Mutating a minibinder against a Porphyromonas acyltransferase

The target is a phospholipid/glycerol acyltransferase domain-containing protein from Porphyromonas, possibly just one domain of it. Every structure and binding effect described here is computed, and nothing has been measured.

Target sequence: MNAPKNNIQGKVNLAGRLLQWLGWKPITTTHFEPRSVVCVAPHTSNLDFLIGYLYYKSLGTGITPRFLIKKEWFFFPFNLIFKALGGLPVDRKSGASSVEQAIEMLRKADQLHIAITPEGTRKARERWKTGFYRIAMEAGVPVQLAKIDYSKKEVGIFLTLPADNPNVDAAVLDIRKHYHSSMAKFPKNFVDL

Starting design: QGDPGRLLAALMVRMMRVAQYAAEAFNNMMDDDDDDEEEEEELEEEIMRQLFELMLEMIELLQ

This is the structural model for those sequences.
Amino acid sequence: MNAPKNNIQGKVNLAGRLLQWLGWKPITTTHFEPRSVVCVAPHTSNLDFLIGYLYYKSLGTGITPRFLIKKEWFFFPFNLIFKALGGLPVDRKSGASSVEQAIEMLRKADQLHIAITPEGTRKARERWKTGFYRIAMEAGVPVQLAKIDYSKKEVGIFLTLPADNPNVDAAVLDIRKHYHSSMAKFPKNFVDL
Amino acid sequence: QGDPGRLLAALMVRMMRVAQYAAEAFNNMMDDDDDDEEEEEELEEEIMRQLFELMLEMIELLQ
């Protein structure tokens, strides 16, 4: 049997057990990229970070999903907590500066997943943020689509796409078509196309 | 005796909640949008409140 990326040959994977105890099924239906920008949606729930974090730990790859965080929050003792949870400090003085820093992190790393929720916040929003696609395109890494589907209790990366479309707005709309409000914990806070 | 397992679980949940707010604050400002500045201020206030509660929970766990 070819079990996907599971390092628990004769060991207990606590994260996988916790995820299943919460009723969630990890789903990985595409290849695992060493470096990628991971688009995570829908994002309407206080639990989304926990579920996504447990998903990655359950894979046993040793990769912690990274998230971008304002450098000003990365101070003692909270910098230790944010680092443990995957925080990557970035200077947010301008969008171009923060995008360039993320690009450079991806270019330098052997393994790095930067997880981004393009909805921004958990409020209903008509337009997705597009920075995740620009980061992937300029860093030369794929975009991997991840879902947190509360209707099926499924979490994971289900599609890998090249980030090579210079029409970023159109590319983000195409990515958005893979997500539906029915997947969200609070469907009214996710705007369907 | 308080249940140290329950306190540790609560601490871990709050740590993840703070990380989620911090990620949202950054992701919300990724594009230039005037509405984002007001939402960023609200998110930063929430981050500070969550960090304060986290500090209190860490102190309680150490007692």

The 63-residue binder has two helices joined by an acidic loop. Its first helix lies against hydrophobic target residues, including Phe49, Phe67, Phe82 and Leu85, and hydrogen bonds to the target's His43 and Thr117. The loop and early second helix face lysines and arginines, and the second helix continues past the target's Trp73 and Phe78. Each design mutates the binder from the baseline, the best design so far.

Design 1. Asparagine 27 to serine shortens a first-helix side chain that hydrogen bonds to the target's Thr117. The design ranks worse than the baseline. Serine bonds to the backbone of Thr117, and hydrophobic contacts shift along the helix, suggesting that asparagine's reach fits this site better.

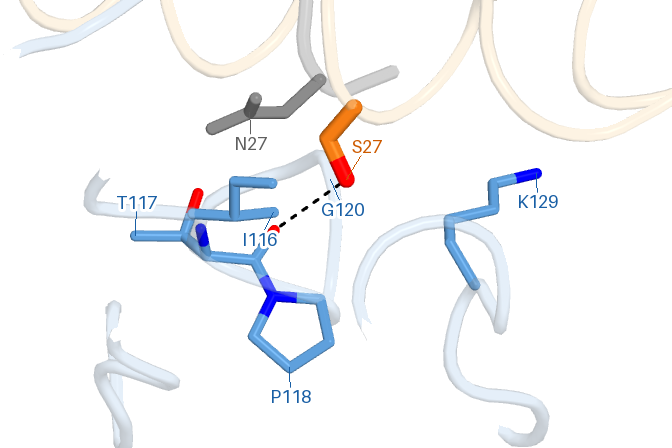
Asparagine 27 to serine near target Thr117 and Gly120, with the old side chain gray, the new one orange and target residues blue. These views use one predicted model apiece and draw its polar contacts as dashes; the text goes by what most predictions agree on, which may be fewer bonds.

Design 2. Methionine 30 to leucine, aspartate 31 to alanine and glutamate 39 to glutamine come together. In the loop, Met30 touches the target's Ile116 and Gly131, while Asp31 hydrogen bonds to Thr130 and Gly131 and pairs with Arg134. Glu39, in the second helix, pairs with target Arg125. Predicted affinity decreases. Leucine trades Gly131 for Ile135, alanine only touches Lys129, and glutamine hydrogen bonds to Thr121 and Arg125. Losing two salt bridges is a plausible cause, though the mutations cannot be separated.

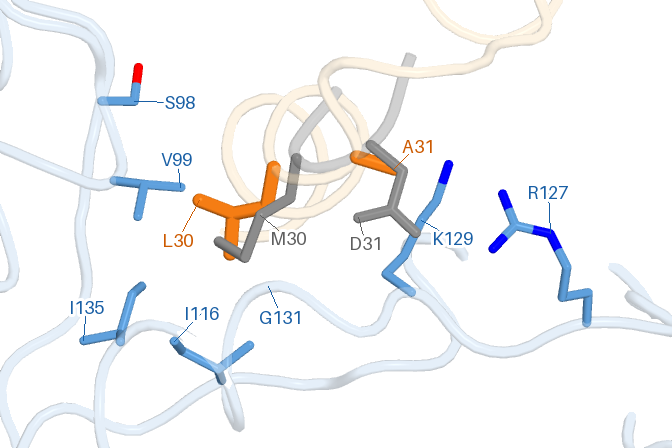
Methionine 30 to leucine and aspartate 31 to alanine near target Ile116, Lys129, Gly131 and Ile135.

Design 3. Alanine 25 to proline changes a first-helix residue with no steady target contact. The result scores below the baseline. Proline only grazes the target's Arg92, and the binder's Glu24 loses packing against His43 and Arg122. Lacking a backbone amide hydrogen, proline probably distorts the helix.

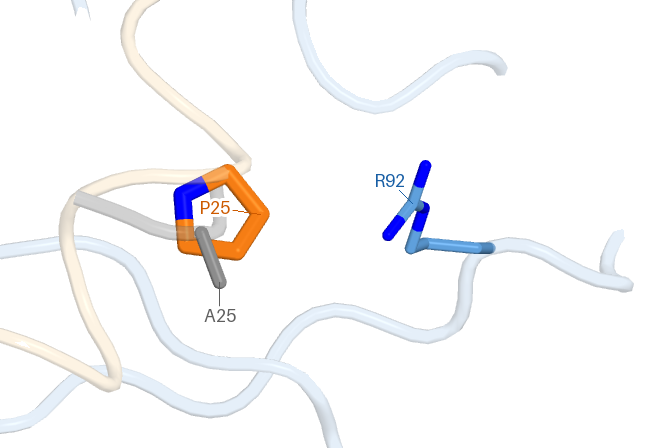
Alanine 25 to proline beside target Arg92.

Design 4. Glutamate 42 to glycine removes a second-helix side chain that pairs with the target's Lys123. The modelled interaction gets weaker. Glycine makes no lasting contact, and both the missing charge and a more flexible helix may contribute.

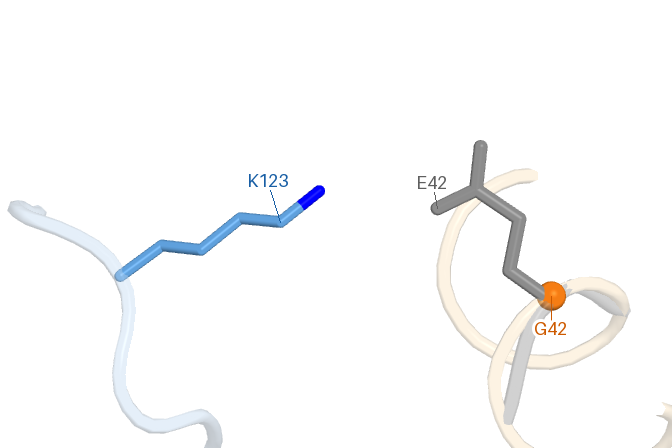
Glutamate 42 to glycine beside target Lys123.

Design 5. Methionine 16 to aspartate alters a first-helix residue nestled among the target's Phe49, Leu50, Tyr53 and Leu85. Predicted affinity decreases sharply, and the binder cannot be placed with confidence. Burying a charge in this hydrophobic patch is likely to be costly.

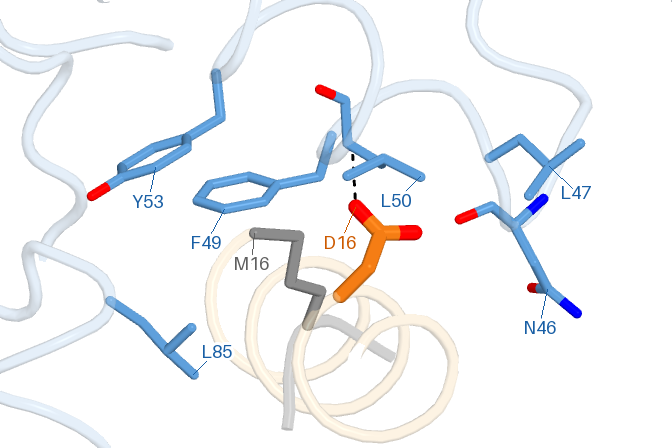
Methionine 16 to aspartate among target Phe49, Leu50, Tyr53 and Leu85.

Design 6. Phenylalanine 26 to isoleucine replaces a first-helix ring that rests on the target's Leu68, Ile69, Val90 and Ser98. The ranking is about the same. Isoleucine keeps the first three contacts and swaps Ser98 for Lys70, so a branched hydrophobic side chain appears to serve as well as a ring.

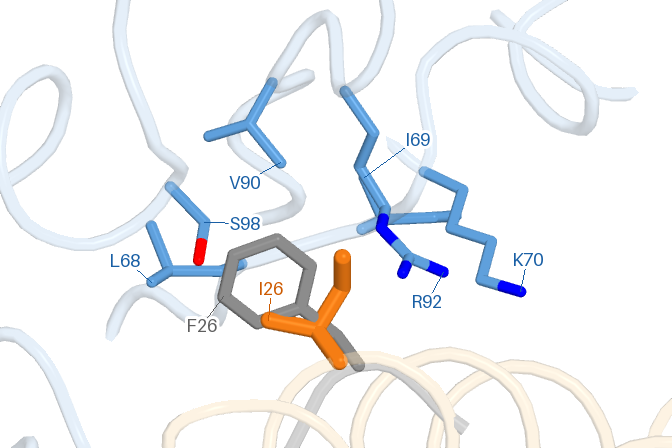
Phenylalanine 26 to isoleucine near target Leu68, Ile69, Lys70 and Val90.

Design 7. Glutamate 44 to lysine reverses a second-helix charge that pairs with the target's Lys70, on a side chain that also touches Trp73. Predicted affinity is essentially unchanged. Lysine keeps the tryptophan contact, and the lost salt bridge seems to matter little.

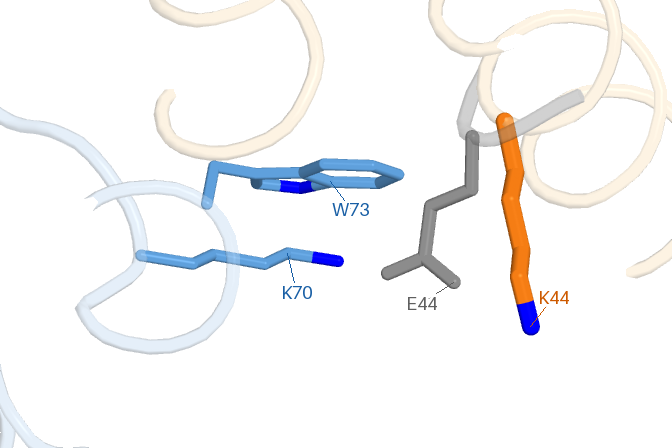
Glutamate 44 to lysine near target Lys70 and Trp73.

Design 8. Glutamate 39 to histidine replaces an acidic partner of the target's Arg125. This mutation is expected to reduce affinity. Histidine touches and hydrogen bonds to Thr121, but the salt bridge is gone. As with glutamine in design 2, a neutral polar group seems a poor substitute for the charge.

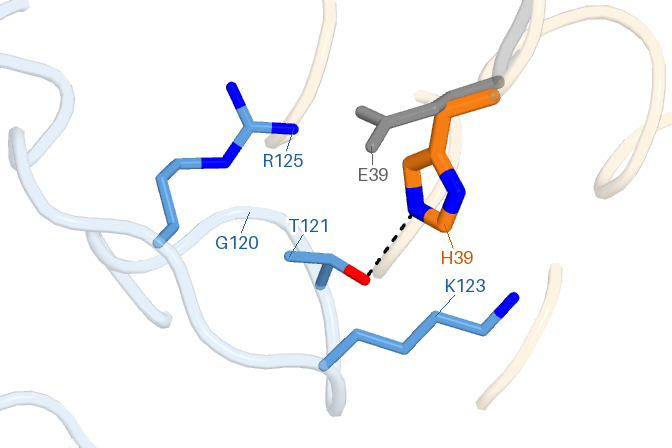
Glutamate 39 to histidine near target Thr121 and Arg125.

Design 9. Leucine 51 to glutamine puts an amide where the second helix leans on the target's Trp73 and Phe78. The design ranks worse. Glutamine keeps Phe78 and reaches Phe75 but loses Trp73. These aromatic rings probably favor a nonpolar neighbor.

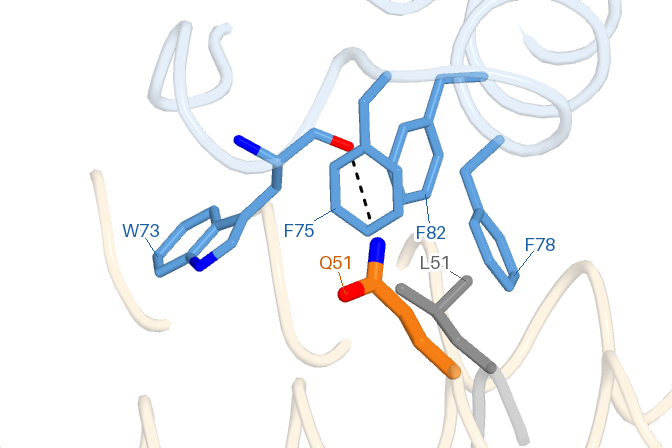
Leucine 51 to glutamine among target Trp73, Phe75 and Phe78.

Design 10. Tyrosine 21 to phenylalanine, phenylalanine 26 to leucine and glutamate 42 to lysine are combined. In the baseline, first-helix Tyr21 touches the target's Arg122, Phe26 sits by Leu68, Ile69 and Val90, and Glu42 pairs with Lys123. The combination scores far below the baseline, with no reliable binding position. Lys42 might repel Lys123, but no single mutation can be blamed.

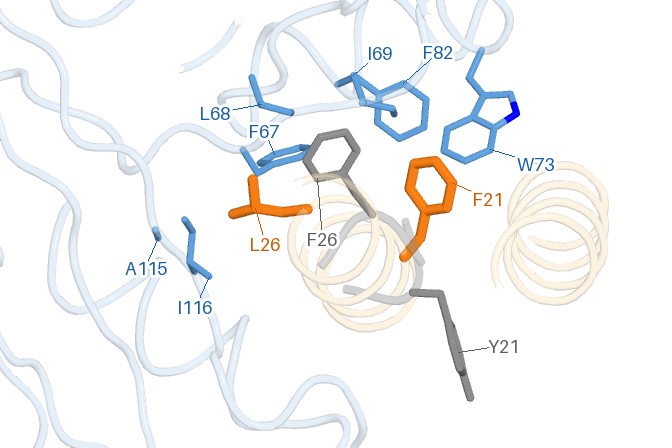
Phenylalanine 26 to leucine and tyrosine 21 to phenylalanine, with target residues including Phe67, Leu68 and Ile69.

Design 11. Tyrosine 21 to aspartate, aspartate 31 to glycine and glutamate 39 to histidine change the residues contacting the target's Arg122, the stretch from Lys129 to Arg134, and Arg125, respectively. The modelled interaction gets much weaker, and the binder's placement is uncertain. His39 is already unfavorable alone, and removing the Asp31 hydrogen bonds and the Tyr21 ring may add to the cost.

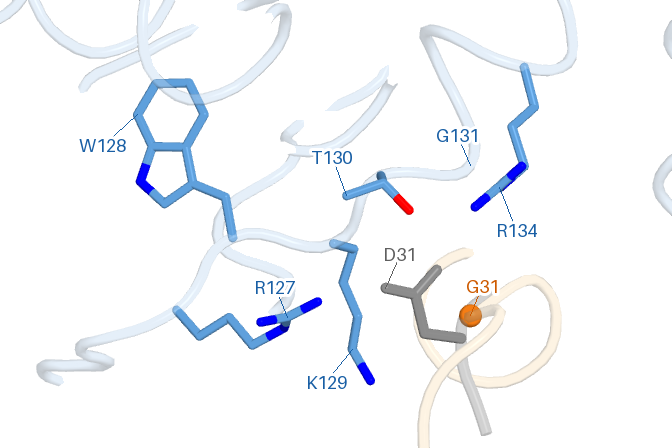
Aspartate 31 to glycine near target Lys129, Thr130, Gly131 and Arg134.

Design 12. Tyrosine 21 to arginine accompanies glutamate 39 to serine and glutamate 40 to aspartate. Tyr21 lies against the target's Arg122, while in the second helix Glu39 pairs with Arg125 and Glu40 with Lys70 and Arg92. The design ranks far worse and yields no trustworthy complex. Added positive charge and fewer or shorter acids may suit this basic surface poorly, though the individual effects are unresolved.

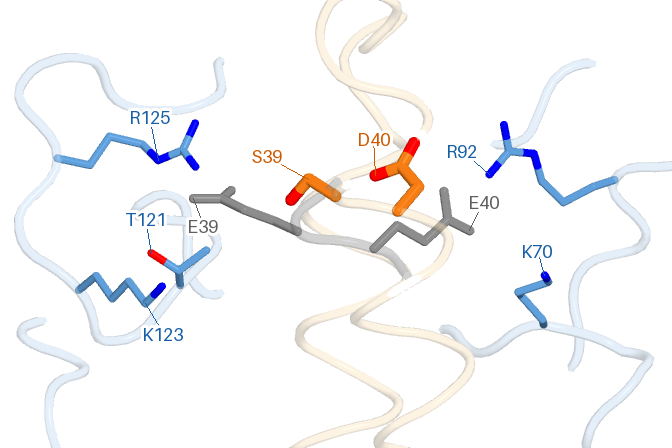
Glutamate 39 to serine and glutamate 40 to aspartate near target Lys70, Arg92 and Arg125.

Design 13. Glutamate 40 to aspartate, now alone, shortens the acid that bridges the target's Lys70 and Arg92. Predicted affinity decreases. Aspartate holds neither partner. The charge is the same, so the likely problem is one methylene less of reach.

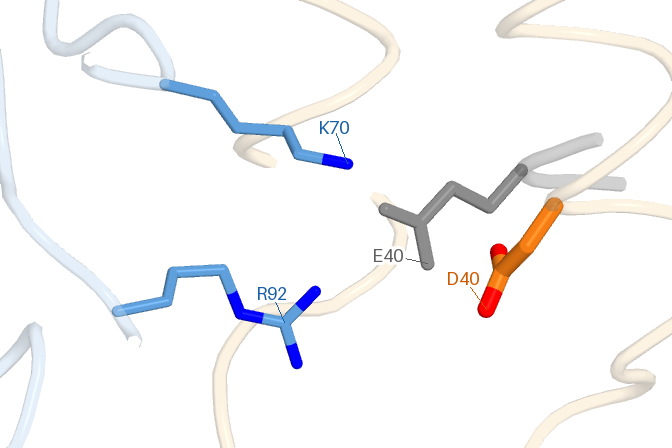
Glutamate 40 to aspartate near target Lys70 and Arg92.

Design 14. Alanine 19 to proline changes a first-helix residue surrounded by the target's Phe49, Phe67, Phe82 and Leu85. It scores far below the baseline, and no dependable binding arrangement emerges. Proline probably kinks the helix where it has to lie snugly against the target.

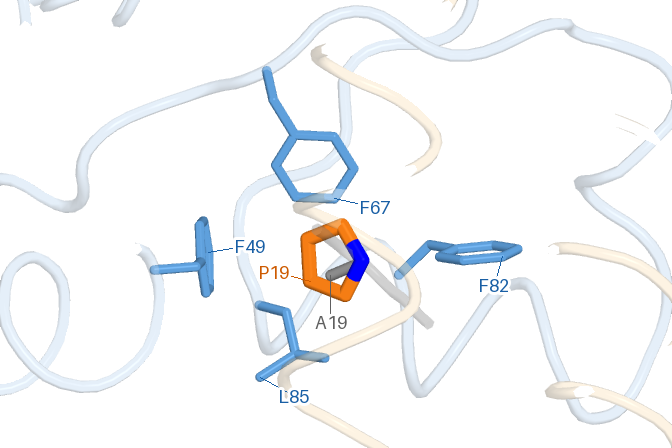
Alanine 19 to proline among target Phe49, Phe67, Phe82 and Leu85.

Design 15. Methionine 30 to tyrosine enlarges the loop residue touching the target's Ile116 and Gly131. The modelled interaction gets weaker. Tyrosine keeps Ile116 and reaches Leu68 and Ile135, but the binder loses Asp31's hydrogen bond to Gly131, Asn28's to Arg125, and Glu42's salt bridge. The rigid ring may push the loop out of position.

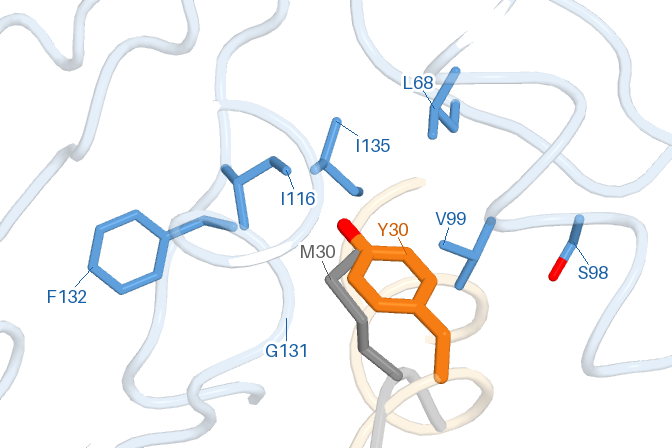
Methionine 30 to tyrosine near target Leu68, Ile116, Gly131 and Ile135.

Design 16. Methionine 16 to phenylalanine places a ring at the position contacting the target's Phe49, Leu50, Tyr53 and Leu85. The mutation is expected to enhance affinity, and this design becomes the baseline. Phenylalanine touches the same four residues. Its larger, flatter surface probably fills the hydrophobic patch better, consistent with the poor result for aspartate there.

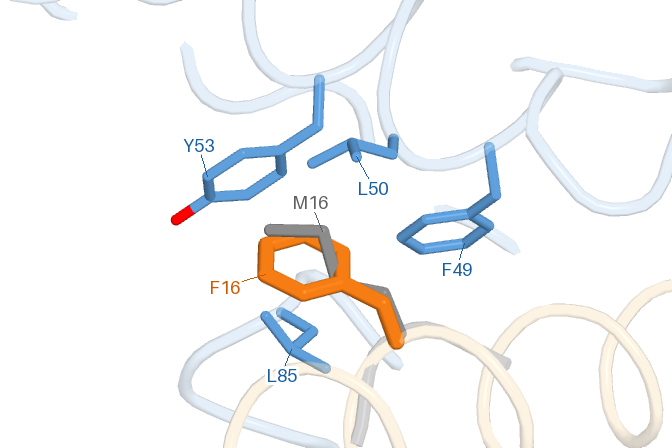
Methionine 16 to phenylalanine among target Phe49, Leu50, Tyr53 and Leu85.

Design 17. Alanine 19 to leucine, asparagine 28 to methionine and glutamate 41 to lysine are added to the Phe16 baseline. Ala19 faces the target's Phe49, Phe67, Phe82 and Leu85. First-helix Asn28 touches Gly120 and Thr121 and hydrogen bonds to Arg125 and Lys129, while second-helix Glu41 has no steady partner. Predicted affinity increases, and all three mutations are carried forward. Leucine contacts Phe49, Phe67 and Leu85, methionine keeps Thr121 and the backbone bond to Lys129, and lysine stays clear of the target. The binder's Tyr21 gains contacts with Asn46 and Arg122, while Glu42 loses its salt bridge. Fuller hydrophobic packing at position 19 could explain the gain, but no design isolates it.

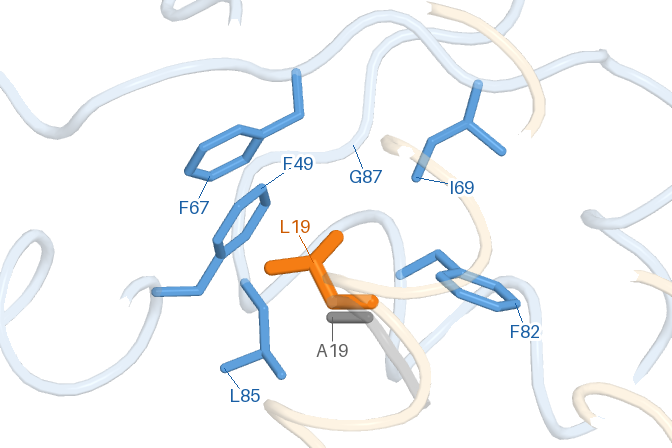
Alanine 19 to leucine among target Phe49, Phe67, Phe82 and Leu85.

Design 18. Glutamate 24 to proline replaces a first-helix residue that hydrogen bonds to the target's His43, pairs with Arg122 and touches Gly120 and Thr121. The design ranks far worse than the baseline, with no confidently placed binder. Proline cannot make those polar bonds and probably disrupts the helix too.

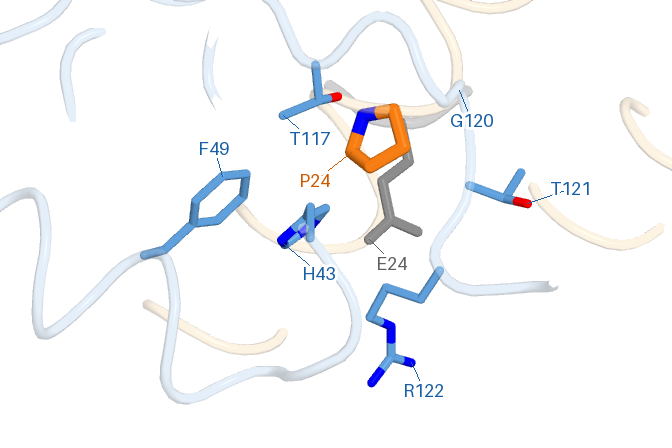
Glutamate 24 to proline near target His43, Thr121 and Arg122.

The best overall is design 17, which carries Phe16, Leu19, Met28 and Lys41. It ranks far better than the starting design, and its interface is predicted with confidence.

Final design: QGDPGRLLAALMVRMFRVLQYAAEAFNMMMDDDDDDEEEEKELEEEIMRQLFELMLEMIELLQ

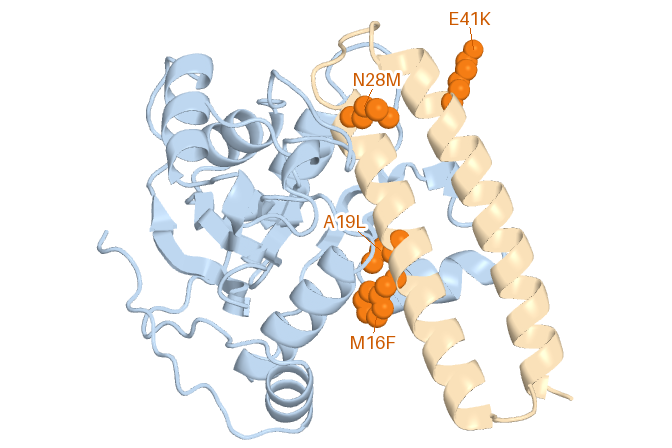
The final complex, with the target pale blue, the binder pale orange and side chains that differ from the start as orange spheres.

Against this target, the predictions favor an unbroken first helix with a well-filled hydrophobic face. Binder position 16 prefers phenylalanine against the target's Leu50, Tyr53 and Leu85. Leucine fits at 19, though it is only tested with other mutations, and phenylalanine or isoleucine serves at 26. Methionine is preferred to tyrosine at 30, and leucine to glutamine at 51.

The predictions also favor polar side chains with the right charge and reach: Asn27 for the target's Thr117, Glu39 for Arg125 and Glu40 for Arg92. The binder's Gln20, Glu24 and Asp31 make extensive hydrogen bonds or salt bridges and seem worth keeping, although their side-chain contributions are not isolated. The charge at 44 appears dispensable. The changes to avoid are proline within the first helix, aspartate at 16, glycine at 42, and neutralizing Glu39 or shortening Glu40.